The binder covers a patch of strands and loops on a YlmC/YmxH family sporulation protein from Bacillota, where exposed hydrophobic side chains lie among charged ones. The starting design is a helical minibinder of 91 residues. Every structure and every effect on binding described here is computed, not measured.

Target: MRICSVNELKNKEVINLCDGSRLGYVSDIEIDLDCGSVISLLVPGDARLFSFGKCELIRVLWCDIERIGDDVILVRKQLPSGELNGDNRNKR

Starting design: SEEELGRRIARAMAQSHGPLGKERAEVLRRVMEALTEGLSEREREIYRRAFERALRRLREEYPGEEPSEEIEERAADLFAEEKRRLREEAQ

This is the structural model for those sequences.
Amino acid sequence: MRICSVNELKNKEVINLCDGSRLGYVSDIEIDLDCGSVISLLVPGDARLFSFGKCELIRVLWCDIERIGDDVILVRKQLPSGELNGDNRNKR
Amino acid sequence: SEEELGRRIARAMAQSHGPLGKERAEVLRRVMEALTEGLSEREREIYRRAFERALRRLREEYPGEEPSEEIEERAADLFAEEKRRLREEAQ
């Protein structure tokens, strides 16, 4: 059984393996209240572009997570309107 | 398994392929450390060195190219080859 507190989770940086980008740190999680399962991690978007009082959150589904390590969370998340640097490999 | 771990590392190597800057190199190092957390220190060192050697060769063979299945397959072959070489050197 592997246990991770929310505080510990929020200290890990999310890295998107699809393009090697650093998505940032976890700011929140979404939980299925019927079964107690974590559905997603929420990662703030680029705060430097924060305007009009809004900050866009990136939703990373639990199934997008490849590995939760000590310092990083590795995910494979397809980017919006996105190509992965021209990679058109079919996603599972 | 060792084969599955090697495949994950090769995918990371291939999907981060492109101009290597200081920041991208640091991200790849952190990815490698996370993927190998379950290995002994001896195996982690072998994986780290094999990764560096394979990545250098991959970038020489595919300079500036975008990720593809061909590059991922080649990355897997190079990584497996460099691991074998390093294990032979350790004997």
């Amino acid at each position: 059984m592997r246990i991770c507190s929310v505080n510990e989770l929020k200290n890990k940086e999310v890295i998107n393996l699809c393009d090697g980008s650093r998505l940032g740190y976890v700011s929140d999680i979404e939980i299925d209240l019927d079964c107690g399962s974590v559905i997603s991690l929420l990662v703030p978007g680029d705060a430097r572009l924060f305007s009009f009082g809004k900050c866009e959150l990136i939703r990373v589904l639990w199934c997008d997570i490849e590995r939760i390590g000590d310092d990083v969370i590795l995910v494979r998340k397809q980017l919006p309107s996105g190509e992965l640097n021209g990679d058109n490999r079919n996603k599972r | 398994s060792e084969e599955e771990l090697g495949r994950r590392i090769a995918r990371a190597m291939a999907q981060s392929h492109g101009p290597l800057g200081k920041e991208r190199a640091e991200v790849l190092r952190r990815v490698m450390e996370a993927l190998t957390e379950g290995l002994s220190e001896r195996e982690r060192e072998i994986y780290r060195r094999a990764f560096e050697r394979a990545l250098r060769r991959l970038r020489e063979e595919y300079p500036g190219e975008e990720p593809s299945e061909e590059i991922e397959e080649r990355a897997a072959d190079l990584f497996a080859e460099e691991k074998r070489r390093l294990r032979e050197e350790a004997q």

The target's strands present I15, V72 and L74, with L17 in an adjoining loop and E13, R22, E66, R67, D70 and R76 around them. The binder meets this surface with its first two helices and the loop after helix 2. Each variant is made from the running best, initially the starting design, and compared with it. Substitutions are always in the binder.

What happens with E23→I in helix 2 and E37→T in the following loop?

Result: Computed binding goes down. E23 forms a salt bridge with target R22, while E37 rests on target G69 and D70 and hydrogen-bonds to the D70 backbone. Isoleucine cannot keep the salt bridge, and threonine has less reach, but the variant has no reliable placement to show which matters.

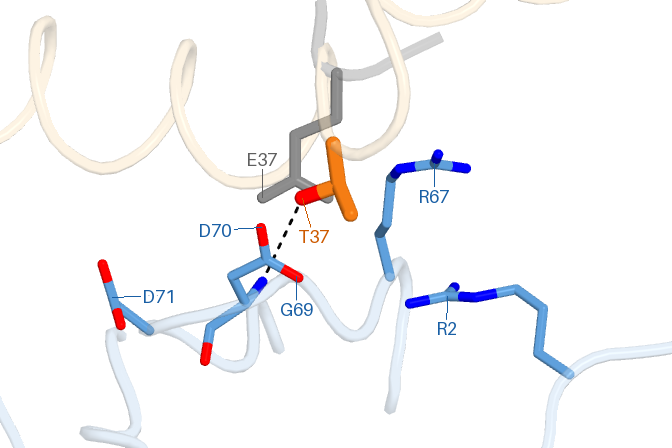
E37→T near target R67, G69 and D70, with the old side chain gray, the new one orange and target residues blue. Here and below, any dashes link polar atoms that lie close in one sampled model; only those that persist from model to model count as bonds in the text.

How does the combination R11→Q, L35→E, G38→Y and P67→K fare?

Result: It underperforms in silico, and its position on the target is uncertain. L35→E puts a charge where leucine lies against target L74, plausibly a poor match. However, R11 also touches target R76, and G38 grazes target R67, so the cause remains open.

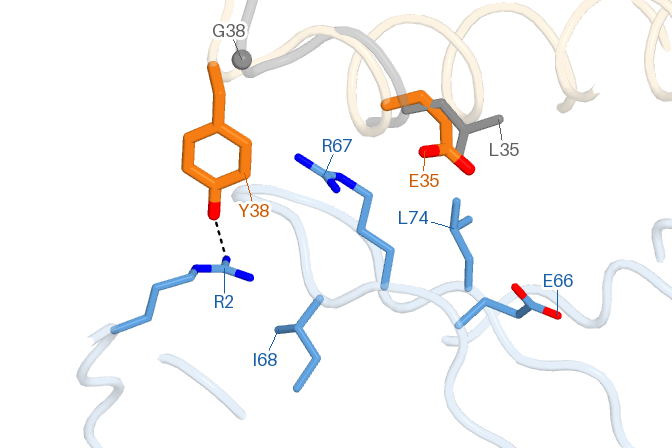
L35→E and G38→Y near target E66, R67 and L74.

What do the loop substitutions E37→Q and E66→R do?

Result: The pair is predicted to weaken binding. Q37 keeps the glutamate's contacts with target G69 and D70, removes a like charge beside D70 and adds a backbone hydrogen bond to target R67. Binder position 66 makes no lasting contact before or after. The contacts do not explain the decline.

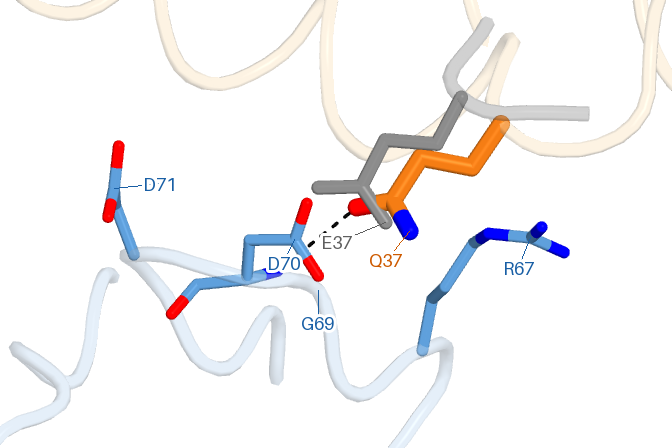
E37→Q beside target R67, G69, D70 and D71.

What follows from A34→V alone, in helix 2?

Result: Computed binding falls sharply. A34 sits against target L74 and makes a backbone hydrogen bond to target R67. With valine, no dependable bound arrangement emerges. The position appears sensitive to its side chain, though the reason is not visible.

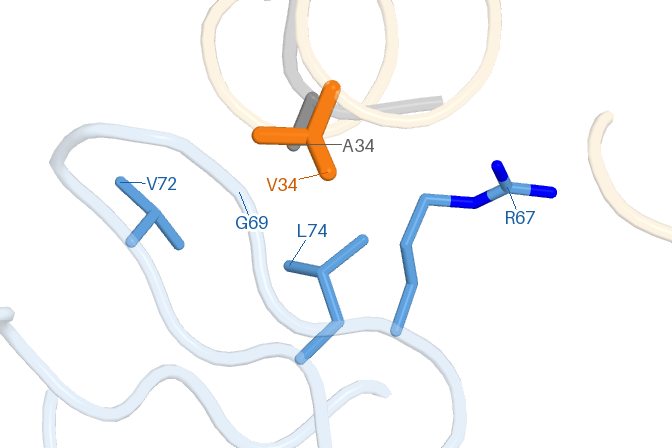
A34→V among target R67, G69, V72 and L74.

How do E37→V and, in helix 4, E72→Y compare with the running best?

Result: They underperform by a wide margin in silico, with no trustworthy model of the complex. Valine has no polar group to offer the target's D70 backbone, which may contribute. Binder E72 has no regular target contact, but its replacement could affect the fold.

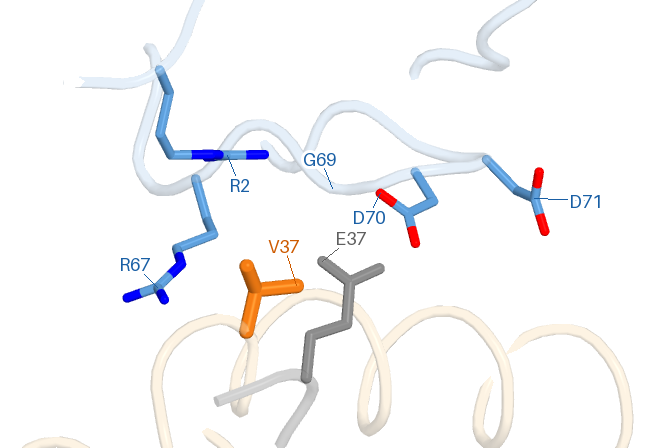
E37→V near target G69, D70 and D71.

What is the effect of Q15→L in helix 1?

Result: This substitution is predicted to weaken binding. Q15 touches target C18 and hydrogen-bonds to target R76, whereas leucine lies against target L17 and D19. The salt bridge from binder E23 to target R22 also disappears. In this setting, the new packing apparently fails to repay the lost polar interactions.

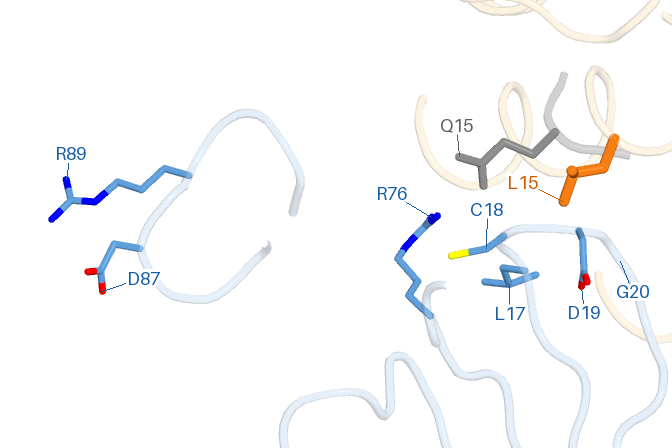
Q15→L near target L17, C18, D19 and R76.

What about R30→Q, V31→F, E37→D and P67→V together?

Result: Computed binding drops steeply, and the binder cannot be placed with confidence. Glutamine gives up R30's salt bridge with target E13. Phenylalanine may crowd the spot where V31 meets target I15, L17 and L74, and aspartate shortens the reach toward the target's D70 loop. Any of these could contribute.

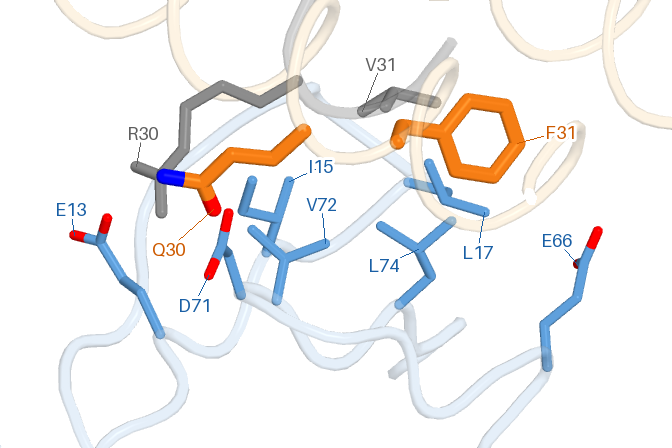
R30→Q and V31→F, laid onto the earlier design's pose, near target E13, I15, L17 and L74.

What happens when Q15→L is joined by S16→A, V27→R and L28→M?

Result: The variant outperforms in silico and becomes the running best, carrying all four substitutions forward. The binder shifts on the target. R27 retains valine's packing on target I15 and R22 and adds a hydrogen bond to the target's G20 backbone. M28 reaches G20, where leucine had no stable contact, and L15 lies on target L17, D19 and G20. A16, like the serine, stays out of the interface.

Elsewhere, binder R11 gains hydrogen bonds to the backbone of target L17 and C18, R30 no longer sits close to the like charge of target R22, and A34 leaves target L74. Since Q15→L alone lowers computed binding, the gain seems to depend on its companions.

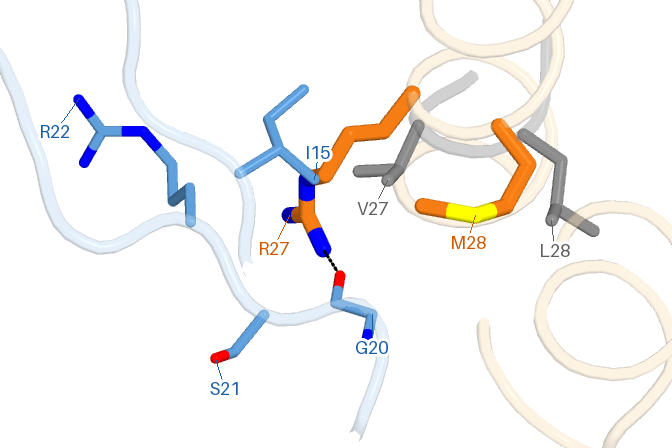
V27→R and L28→M beside target I15, G20, S21 and R22.

How do R11→Y, R30→K, L35→G and E37→Q fare on this background?

Result: They are predicted to weaken binding greatly, and no convincing complex forms in the model. Tyrosine is unlikely to reproduce R11's hydrogen bonds to the target backbone, and glycine removes the side chain covering target L74. K30 and Q37 are milder changes, but their effects cannot be separated from the others.

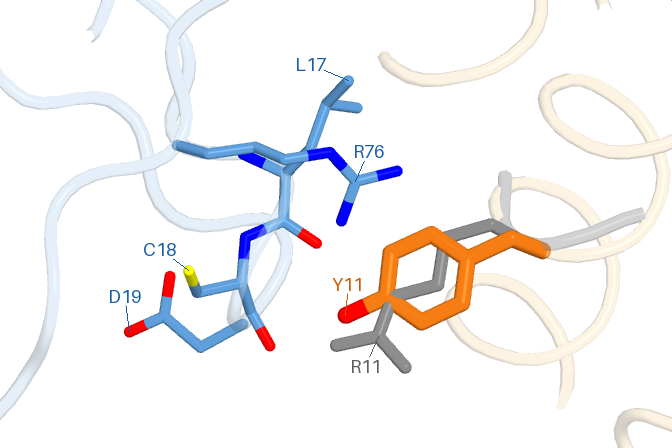
R11→Y, laid onto the earlier design's pose, near target L17, C18 and R76.

What does A34→T do by itself?

Result: Computed binding goes up, and T34 joins the running best. Threonine keeps the backbone hydrogen bond to target R67 and adds packing on R67 and target V72. Binder R11 settles against target L17 and C18, while V31 loses touch with L17. Valine is about the same size, so bulk alone cannot explain their opposite outcomes. Threonine's hydroxyl may suit this partly polar spot, or the shifted binder may offer more room.

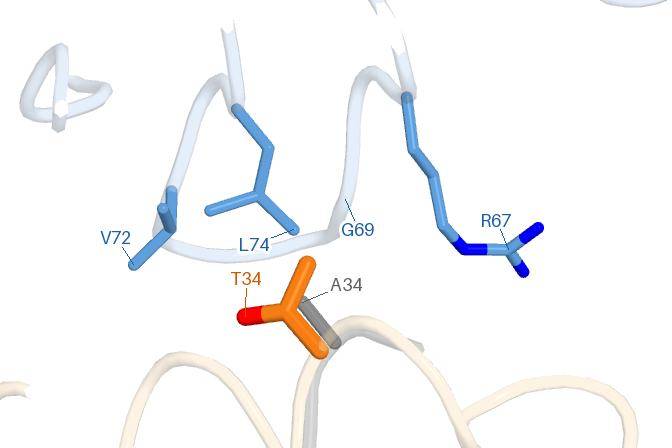
A34→T among target R67, G69, V72 and L74.

What is the effect of M28→S in helix 2?

Result: The variant underperforms badly in silico. Serine does not reach target G20 as methionine does. Binder R11 and L15 also stop packing on target L17, and R30 again approaches the positive charge of target R22. Glycine leaves the target backbone exposed, and a long, flexible side chain lying over it probably steadies the neighboring contacts too.

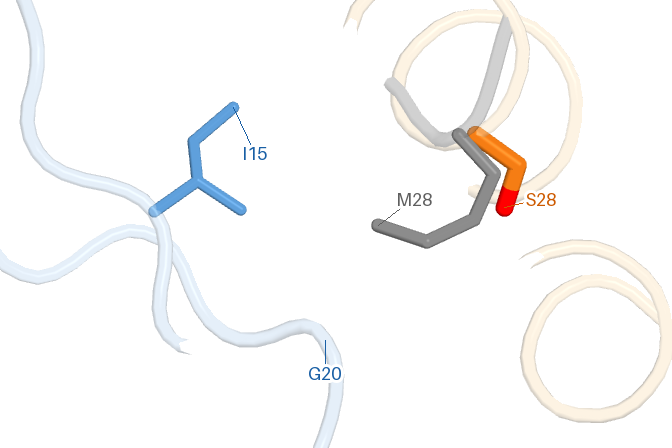
M28→S near target I15 and G20.

What comes of R8→L and H17→Q, both in helix 1?

Result: The pair is predicted to strengthen binding, and both enter the running best. L8 packs against target E66, replacing arginine's salt bridge, while binder position 17 remains without a steady partner. The backbone hydrogen bond to target R67 passes from T34 to L35, and R27 moves clear of the charge on target R22. An exposed salt bridge may be worth less here than nonpolar packing, although neither substitution is tested alone.

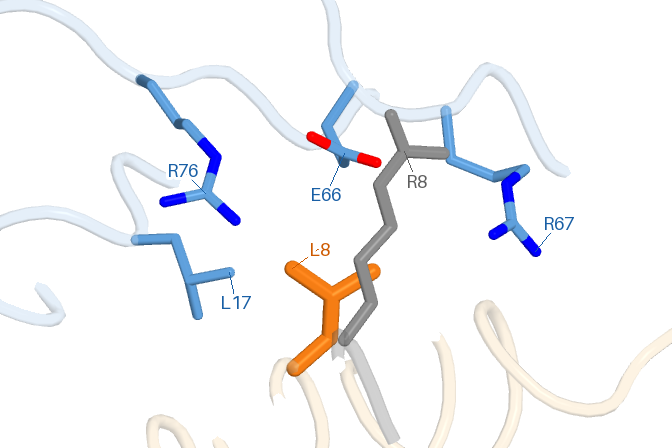
R8→L near target L17, E66, R67 and R76.

What if L8→R, L15→Q, M28→L and T34→A restore those starting residues?

Result: Computed binding goes far down, and the docking becomes uncertain. These substitutions alter the side chains resting on target E66, L17, D19, G20, V72 and L74. The retained A16, Q17 and R27 evidently cannot sustain the predicted gain without them.

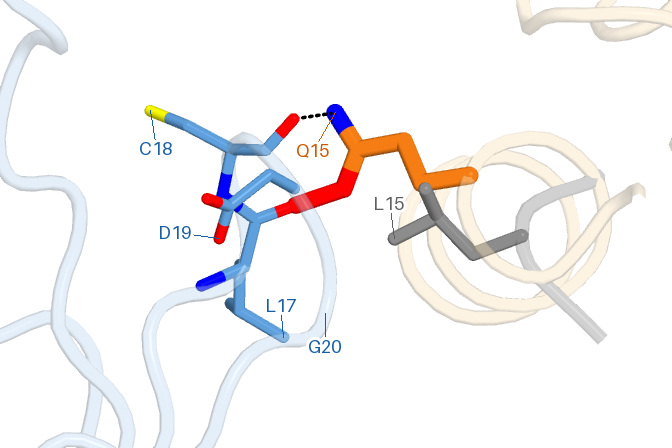
L15→Q near target L17, C18, D19 and G20.

How do R11→I and L15→V fare in helix 1?

Result: They underperform in silico. I11 still touches target L17 but loses arginine's hydrogen bonds to the L17 and C18 backbone. V15 only skims the target loop on which leucine rests, and R27 comes near the like charge of target R22. The loop seems to need longer side chains, including a hydrogen-bond donor.

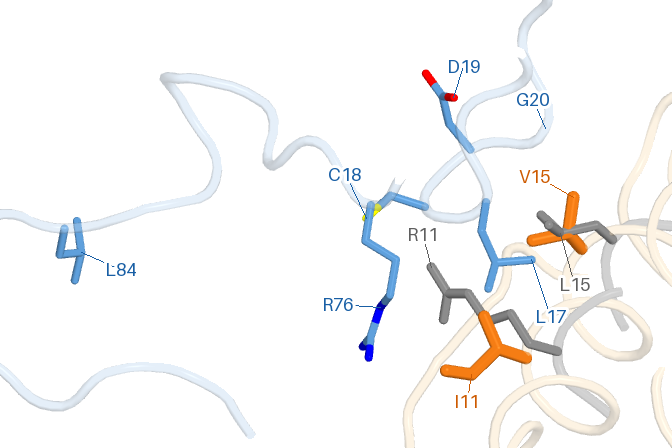
R11→I and L15→V along target L17, C18, D19 and G20.

What do V31→I, T34→N, L35→G and E37→K do together?

Result: They are predicted to weaken binding severely, leaving no credible bound model. V31, T34 and L35 all meet target L74, so much of the hydrophobic contact changes at once. Lysine might seem a good partner for target D70, but any benefit is hidden in this combination.

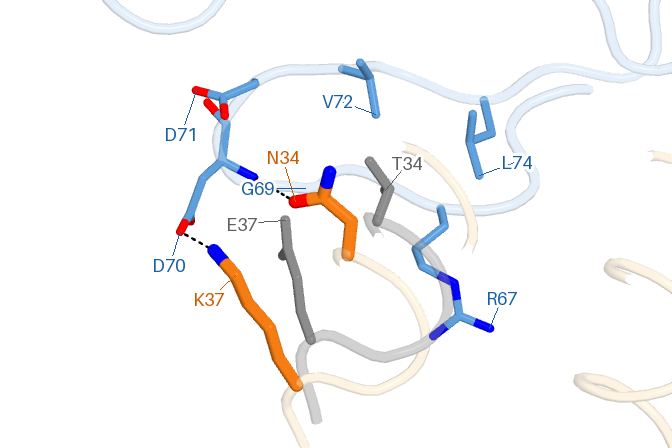
E37→K and T34→N near target R67, D70, V72 and L74.

What happens with L8→K, L20→Y, L35→Q and E66→I?

Result: There is a large fall in computed binding, with the binder's placement in doubt. Charged or polar side chains replace the leucines lying on target E66 and L74, which may undermine that packing. Binder L20 and E66 have no consistent target contact, though indirect effects remain possible.

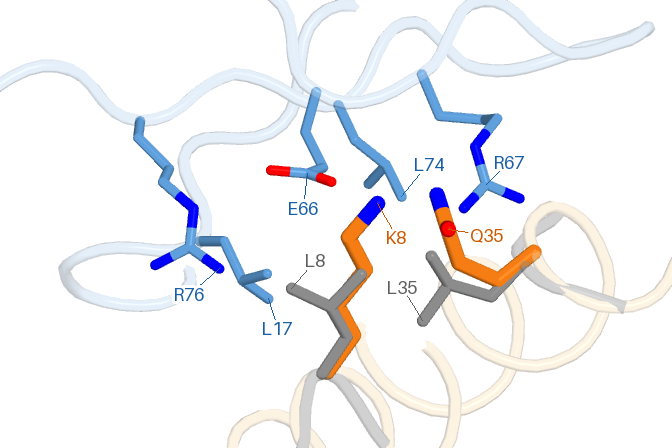
L8→K and L35→Q, laid onto the earlier design's pose, near target E66, R67 and L74.

What does R56→A do in helix 3?

Result: Computed binding is essentially unchanged, and the running best keeps R56. Neither side chain engages the target, which fits the lack of effect.

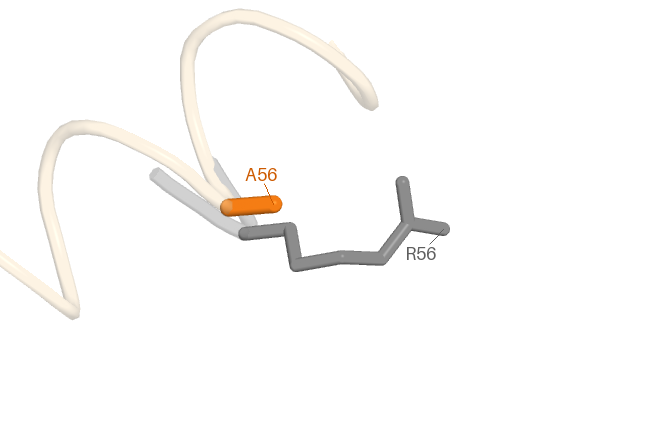
R56→A, with no target residue close enough to be drawn.

How does the set R7→Y, L20→T, E23→D and R30→F fare?

Result: It strongly underperforms in silico and cannot be positioned reliably. Phenylalanine cannot preserve R30's salt bridge with target E13, a plausible cause. Tyrosine removes R7's like charge near target R76, but the set shows no net benefit. Binder L20 and E23 have no steady target contacts in the running best.

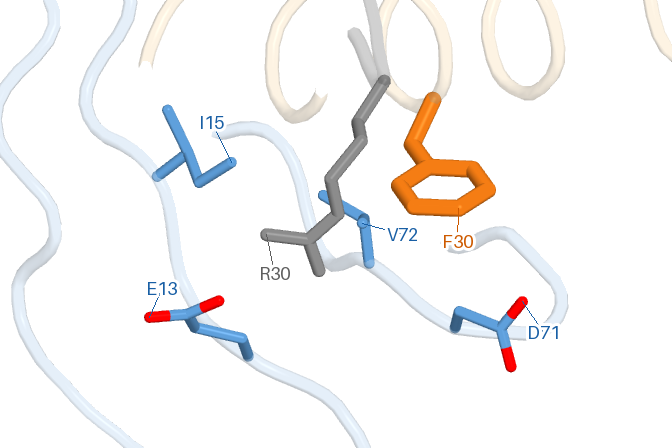
R30→F near target E13, I15, D71 and V72.

The best design overall carries R8→L, Q15→L, S16→A, H17→Q, V27→R, L28→M and A34→T. It is predicted to bind far more strongly than the starting design, with a confidently modelled interface.

Final design: SEEELGRLIARAMALAQGPLGKERAERMRRVMETLTEGLSEREREIYRRAFERALRRLREEYPGEEPSEEIEERAADLFAEEKRRLREEAQ

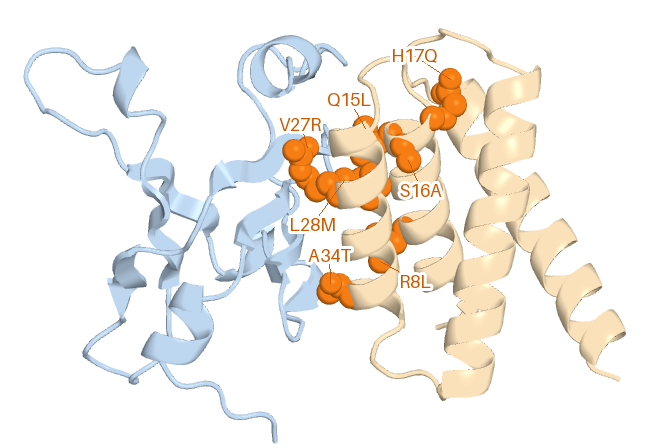
The final complex, with the target pale blue, the binder pale orange and side chains that differ from the start as orange spheres.

The predictions favor a binder that covers the target's I15, V72 and L74 with V31, T34 and L35, and follows its L17 to G20 stretch with long side chains. There, R11 and R27 donate hydrogen bonds to the target backbone while L15 and M28 supply packing. The evidence is most direct for threonine over alanine at binder position 34 and methionine over serine at 28. Leucine at 15 and at 8, the latter against target E66, is favored only in combination with other substitutions.

At the edges, the predictions favor keeping R30 paired with target E13, and E37 against the target's G69 and D70. Every variant replacing E37 lowers computed binding despite the nearby like charge, although none changes it alone. They disfavor shortening the side chains at 11, 15 and 28, stripping the hydrophobic side chain from 35, and using valine at 34, at least in the starting arrangement.